# Tuning a nanobody against a Flavobacterium GOLD domain protein

The surface this nanobody covers is a patch of strands and loops on a GOLD domain-containing protein from Flavobacterium. Exposed hydrophobic side chains sit there beside acidic residues and open backbone. All structures and binding effects described here are computed, and none has been measured in a laboratory.

Target sequence: MKKIFLVLISFALLTSCANDDNASESCLSYSEAYVDTVEAIETADAIGFPFKVSFTVLNGCGDFGSFEETVAGNVVTVNVIAKYEGCICTEALEIKEAVYSFKPTTPGTYTLRFRTSEDTFITETVTAE

Starting nanobody: EVQLVESGGGLVQAGGSLRLSCAASGFTVSSDLMTWYRQAPGKEREWVAAIKPGGGRIYADSVKGRFTISRDNSKNTVYLQMNSLKPEDTAVYYCNVIILTGTGGNEDYWGQGTQVTVSS

The two are predicted to dock like this:
Amino acid sequence: MKKIFLVLISFALLTSCANDDNASESCLSYSEAYVDTVEAIETADAIGFPFKVSFTVLNGCGDFGSFEETVAGNVVTVNVIAKYEGCICTEALEIKEAVYSFKPTTPGTYTLRFRTSEDTFITETVTAE
Amino acid sequence: EVQLVESGGGLVQAGGSLRLSCAASGFTVSSDLMTWYRQAPGKEREWVAAIKPGGGRIYADSVKGRFTISRDNSKNTVYLQMNSLKPEDTAVYYCNVIILTGTGGNEDYWGQGTQVTVSS
């Protein structure tokens, strides 16, 4: 049992966005964005299982950053990471969309969970052959 | 036709409470992102609270712990309960909905606003 713990965390946060003298270049941050809707995309020639995912960003500088997956057996939890670029941002909520393509490496029935709050999810079931 | 009508604003002393209502028509409030914004004189409009279709709620840091957004689907109405009001909360409060159109379009709709004035 190895817990690496390390506090990787504490190191990365100290250098972002805090009173930085390169303010015109360096207003960049990332945070989890909760999912609003998930819609399976049906195409005849899709590789994998694509889903259109909508999510809310907290100001006008926000946009899609990445998807993060956490896998436990056949349950895959998918989180959206929003990317915020800019030092002057409107205080408006915006809805953004991104495509998540689930590409399982083995056959089976999978449960995809898209996080909609700290402890709630939208689930989709995928059967890969 | 989408319409949003706010009510419940008024004059209140600091530390007091008000409850705002946003009556919606032309869409179902549980289907789309509903947001309260506010705009103080001379400042840009800013969001303060939102409720998502799935029921998740988001609050701006300046109002966390003091404001609560909720909805009543049977009345197609969204509420903002504002407690522990401060003079800095003085603003016109607007109800907003973002409706996702078919494949990728967004449409914003706004009410006409209700004035909240917090005296010291």

Residues are numbered sequentially along each chain, without an antibody numbering scheme. At the start, the binder's framework residues Y37, E46 and W47 meet the target's E91–L93 loop. Among its three binding loops, CDR1 and CDR3 gather around target I95, while CDR2 reaches target Y34 and D36. Each trial is compared with the current lead, initially this starting design.

## Trial 1: I58->L

The binder's I58, in CDR2, only grazes target T56 and L58. Swapping it for leucine has an essentially neutral predicted effect, so the lead stays. The leucine rests against target Y34 and T56, and binder K52 gains a hydrogen bond to the backbone of target T116. New contacts evidently do not guarantee a gain.

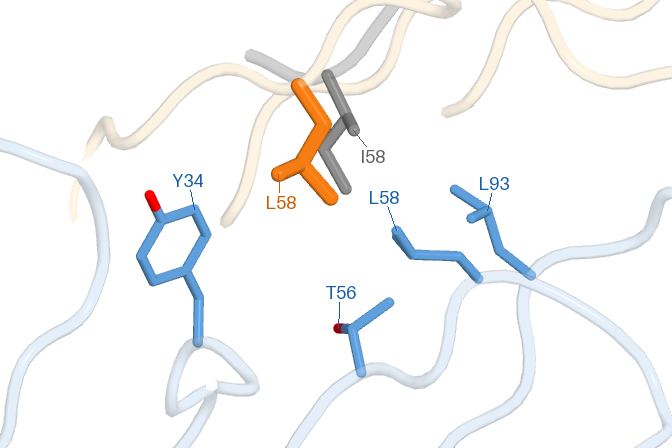
I58->L near target Y34, T56, L58 and L93, with the old side chain gray, the new one orange and target residues blue. In every panel, a dashed line is a polar contact in that particular model; the text counts only contacts that most of the models share.

## Trial 2: T103->E

T103 in CDR3 brushes the target's K52. With glutamate there, the design is about as likely to bind, by the model, and the change is dropped. An acid near a lysine could form a salt bridge, but E103 makes no lasting contact with the target.

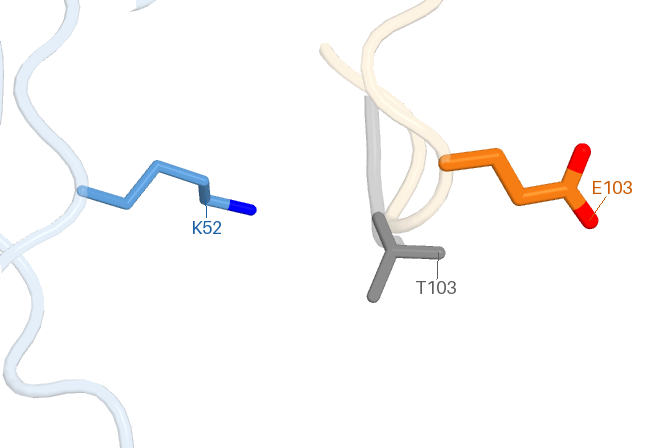
T103->E beside target K52.

## Trial 3: L33->Y and A50->K

L33 in CDR1 leans on target I95, and A50 in CDR2 lightly touches target L93. Enlarging both is computed to be strongly unfavorable, and the pair is discarded. The model cannot place the variant with confidence. Crowding or a buried charge beside these hydrophobic residues could be responsible, though neither change is tested alone.

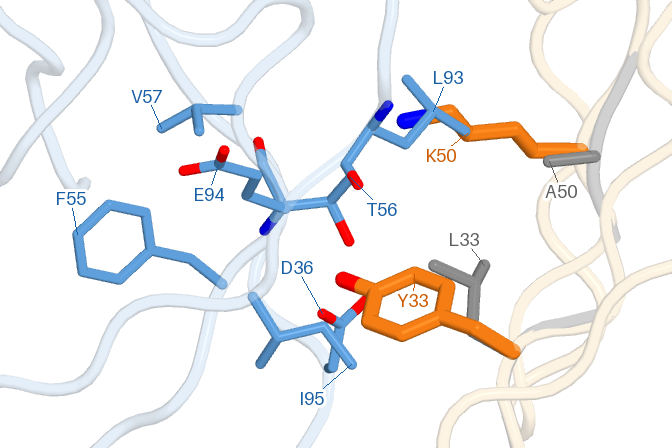
L33->Y and A50->K laid onto the earlier pose, near target T56, L93 and I95.

## Trial 4: I98->L and G104->A

Both positions are in CDR3, where I98 contacts target I95 and G104 skims target E97. The predicted effect is negligible, leaving the lead as it is. L98 keeps the contact with I95, and A104 now touches it too. The pair preserves the local hydrophobic character, which may be why it is tolerated.

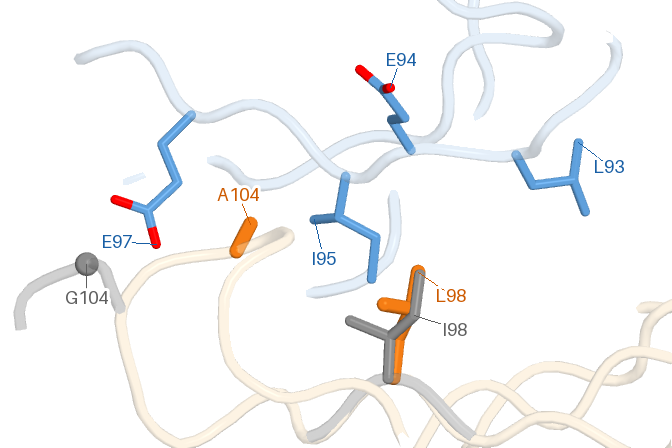
I98->L and G104->A with target L93, I95 and E97.

## Trial 5: T35->Y

The binder's T35, in CDR1, sits against target L93. Tyrosine makes the design much less likely to bind, by the model, and is rejected. No reliable binding arrangement emerges. Since this is the only change, a reasonable inference is that the space beside L93 fits a threonine but has no room for an aromatic ring.

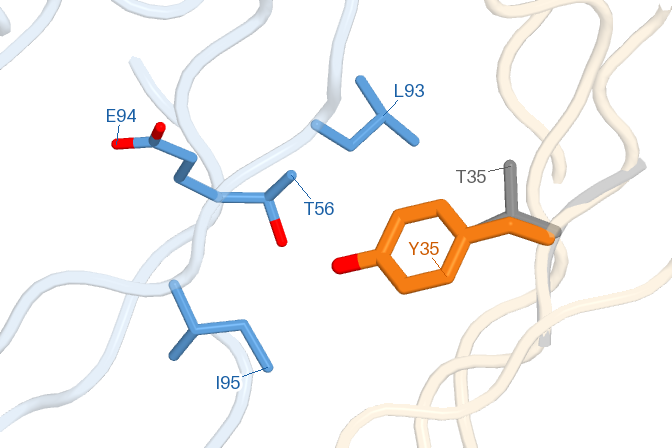
T35->Y laid onto the earlier pose, near target T56, L93 and I95.

## Trial 6: K52->S and L100->Y

The binder's K52, in CDR2, forms a salt bridge with target D36 and a hydrogen bond to the backbone of target Y34. L100 in CDR3 lies against target I95. The predicted effect of changing both is sharply negative, so neither is kept. The variant's placement is uncertain. Serine may be too short to reach the lysine's partners, or tyrosine too bulky beside I95.

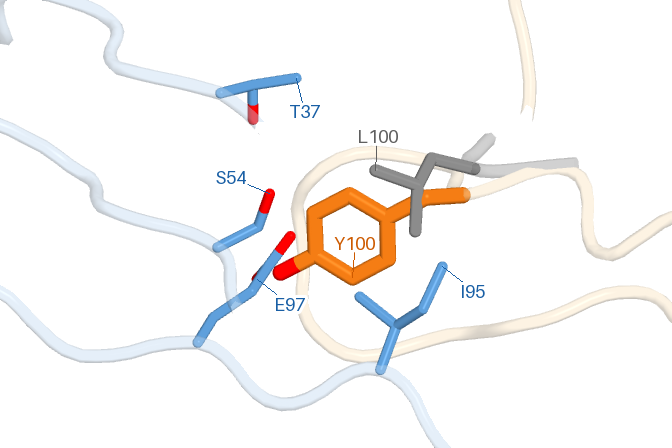
L100->Y laid onto the earlier pose, near target T37, S54, I95 and E97.

## Trial 7: I98->V

This change trims one carbon from the binder's I98, which presses on target I95. It is computed to be unfavorable, and isoleucine stays. Valine still touches I95, so the contacts alone do not explain the loss. Given that leucine was tolerated in trial 4, the position may need the fuller volume of the larger side chains.

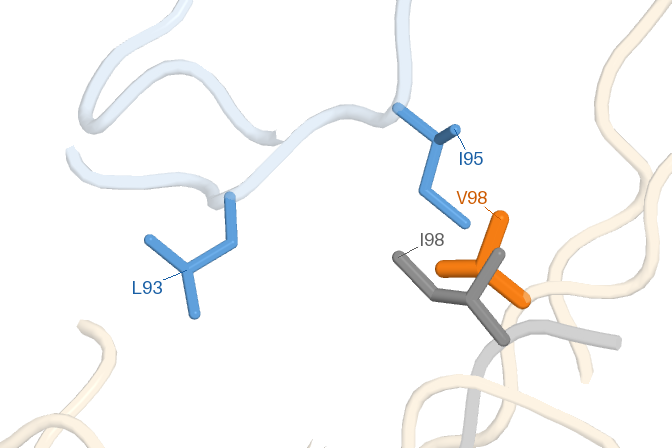
I98->V beside target L93 and I95.

## Trial 8: K52->Q and P53->I

In CDR2, K52 holds target D36 and the Y34 backbone, while P53 has no regular partner on the target. The predicted effect is positive, and this variant becomes the current lead.

Q52 keeps the bond to Y34 and replaces the salt bridge with a hydrogen bond to D36. I53 settles against target D36 and T37. A positive charge is apparently not essential here, perhaps because glutamine is long and polar enough to reach the same partners. Removing proline also frees the backbone, but the credit belongs to the pair.

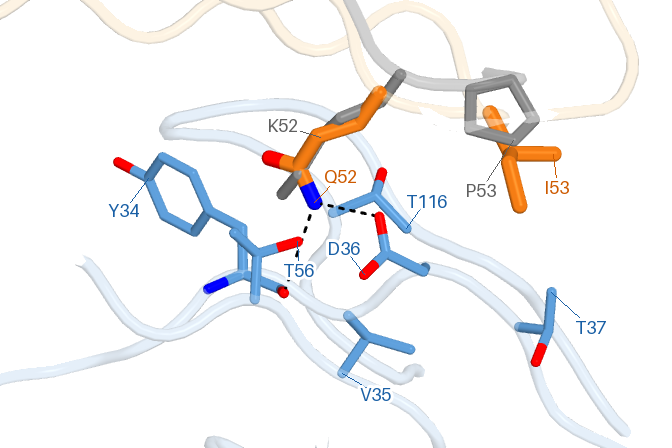
K52->Q and P53->I with target Y34, D36, T37 and T56.

## Trial 9: G54->Q and G102->K

G54 in CDR2 makes only glancing contact with target D36, and the backbone of G102 in CDR3 hydrogen-bonds to target K52. With both replaced, the design is more likely to bind, by the model, and the two changes join the current lead.

Q54 bonds to the backbone of target D36 and lies against D36, T116 and I122, while K102 scarcely meets target K52. Elsewhere in the binder, N106 adds packing against target I95, and Q52 loses its bond to target Y34. The glutamine's reach is a plausible source of the gain, although no variant separates it from K102.

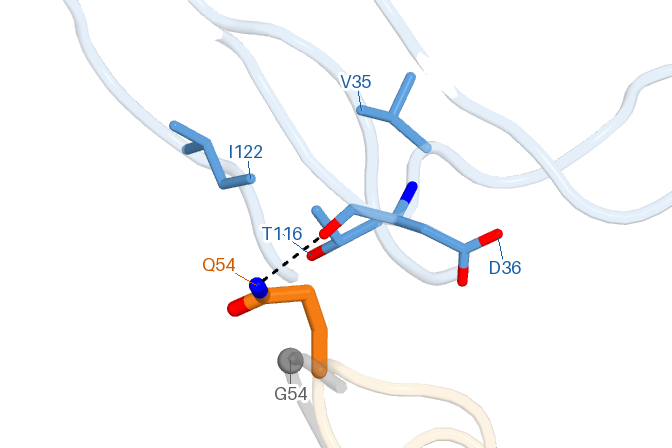
G54->Q among target V35, D36, T116 and I122.

## Trial 10: L100->P

The binder's L100 is one of the hydrophobic side chains around target I95. Proline here has a negative predicted effect and is not adopted. P100 loses steady contact with the target, binder N106 stops packing against I95, and binder I58 comes away from target L93. Proline probably both removes useful bulk and bends CDR3 out of shape.

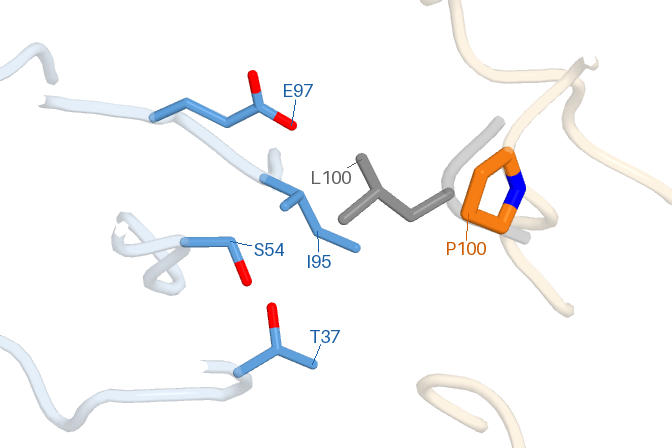
L100->P near target T37, S54, I95 and E97.

## Trial 11: T103->G

In the current lead, T103 of CDR3 has no consistent contact with the target. Removing its side chain is computed to make little difference, so threonine remains. Glycine finds no partner either. Together with trial 2, this suggests that the position contributes little to the interface.

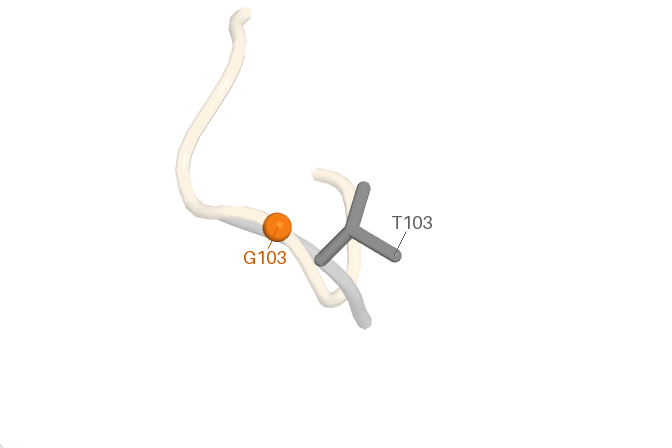
T103->G, with no target residue close enough to be drawn.

## Trial 12: Q54->Y and N106->E

Q54 in CDR2 bonds to the target's D36 backbone and contacts D36, T116 and I122. N106 in CDR3 bonds to the backbone of target I95 and also rests on that residue. Replacing both leaves the design far less likely to bind, by the model, and the lead is unchanged.

Y54 still meets T116 and I122 but lets go of D36. E106 only grazes I95, and binder I58 loses target L93. The missing hydrogen bonds could matter, as could a new acid near the target's glutamates, but the two changes cannot be judged separately.

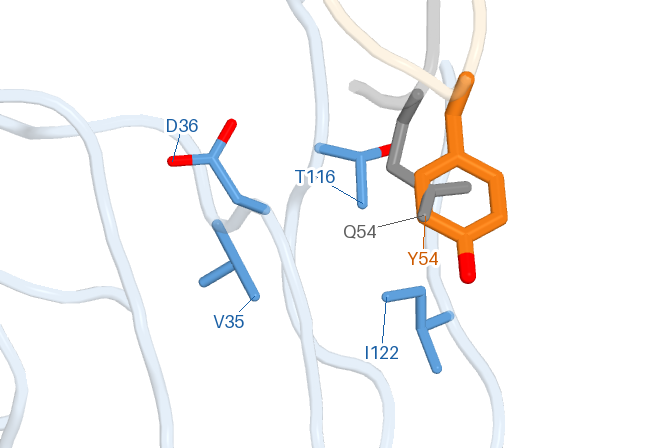
Q54->Y among target V35, D36, T116 and I122.

## Trial 13: I53->L and N106->S

The binder's I53 lies against target D36, and its N106 engages target I95 through packing and a hydrogen bond. This pair is computed to be unfavorable and is set aside. L53 trades its packing for a hydrogen bond from its own backbone to D36, while S106 has no stable contact. Either the altered branching at 53 or the shorter side chain at 106 could be the cost.

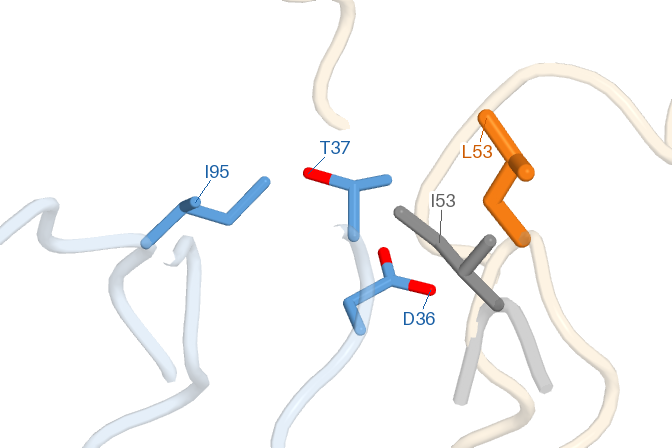
I53->L near target D36, T37 and I95.

## Trial 14: N106->T

Here the binder's N106, with its hold on target I95, changes alone. The predicted effect is roughly nil, and asparagine is retained. T106 makes no steady contact, so the asparagine's interactions appear dispensable. That shifts suspicion in the previous two trials toward positions 54 and 53, although glutamate and serine need not behave like threonine.

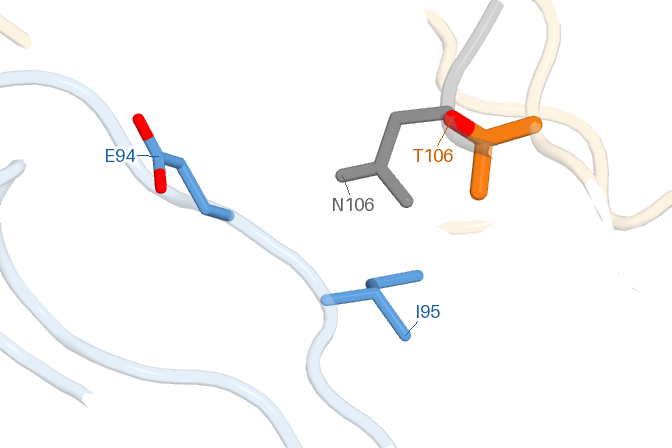
N106->T beside target E94 and I95.

## Trial 15: L33->D and I58->G

L33 in CDR1 contacts target I95, and I58 in CDR2 contacts target L93 in the current lead. The model computes this pair to be highly unfavorable, and it goes no further. No dependable complex is predicted. Both changes remove hydrophobic cover, and aspartate adds a charge that is costly to bury, so either or both may be responsible.

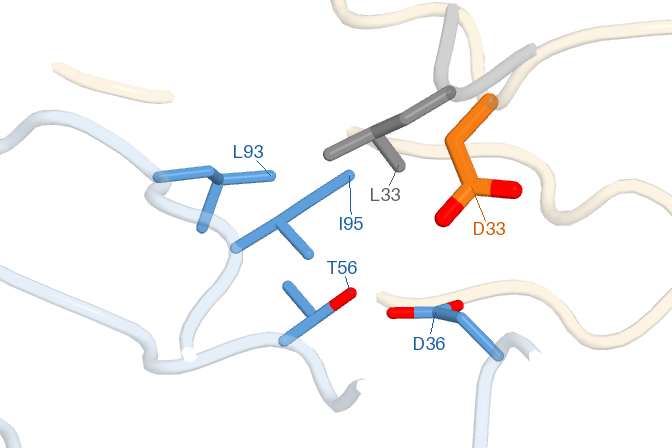
L33->D laid onto the earlier pose, near target D36, T56, L93 and I95.

## Trial 16: G56->T

The binder's G56, in CDR2, has no sustained contact with the target. Threonine has a positive predicted effect, giving a new lead.

The binder's T56 nestles against target Y34 and S117 and hydrogen-bonds to the backbone of target T116. Nearby, binder Q52 regains its bond to the Y34 backbone, and the backbone of binder I53 bonds to target D36. With both a methyl and a hydroxyl, threonine seems suited to this partly polar spot, and it may also steady the loop.

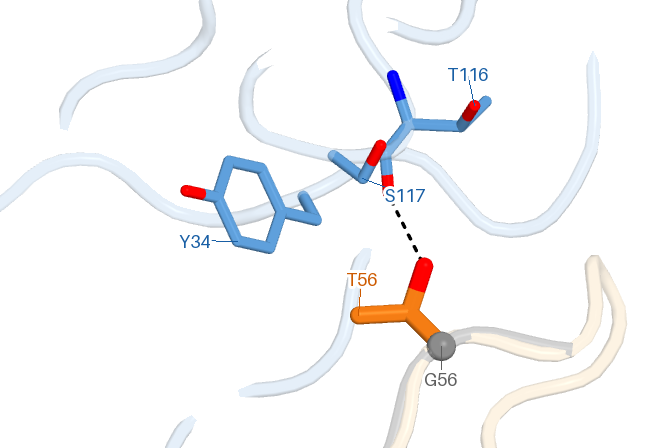
G56->T with target Y34, T116 and S117.

## The resulting design

The best design overall carries K52->Q, P53->I, G54->Q, G56->T and G102->K. By the model, it is much more likely to bind than the starting nanobody, and its interface is predicted with confidence.

Final sequence: EVQLVESGGGLVQAGGSLRLSCAASGFTVSSDLMTWYRQAPGKEREWVAAIQIQGTRIYADSVKGRFTISRDNSKNTVYLQMNSLKPEDTAVYYCNVIILTKTGGNEDYWGQGTQVTVSS

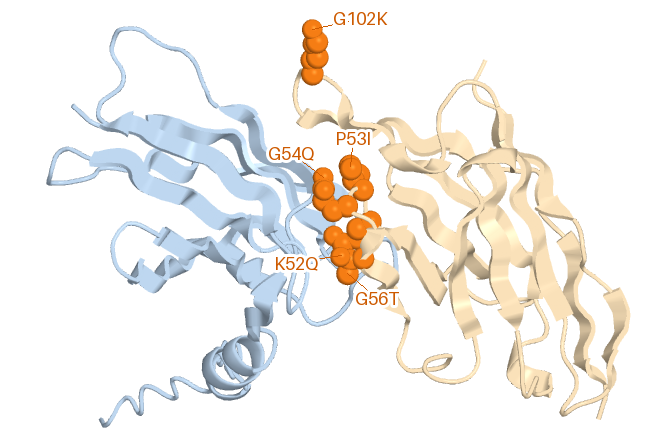
The whole final complex, with the target pale blue, the binder pale orange and side chains that differ from the start as orange spheres.

## What this target wants from a binder

The predictions favor a snug aliphatic fit around target L93 and I95. Binder L33, I98 and L100 surround I95, while T35 and I58 meet L93. Leucine is tolerated at 58 and, alongside A104, at 98. Framework residues Y37, E46 and W47 hold the target's E91–L93 loop, though no trial tests their importance.

Around target Y34, D36 and T116, the predictions favor neutral CDR2 side chains that pack or hydrogen-bond: glutamine at 52 and 54, isoleucine at 53 and threonine at 56. Only the threonine's benefit is shown in isolation. Binder position 103 looks permissive, and 106 accepts threonine.

The clearest things to avoid, by the model, are tyrosine at binder position 35, valine at 98 and proline at 100. Paired changes also argue for caution with bulk or charge at 33 and 50, serine at 52, leucine at 53, glycine at 58, tyrosine at 54 or 100, and glutamate or serine at 106.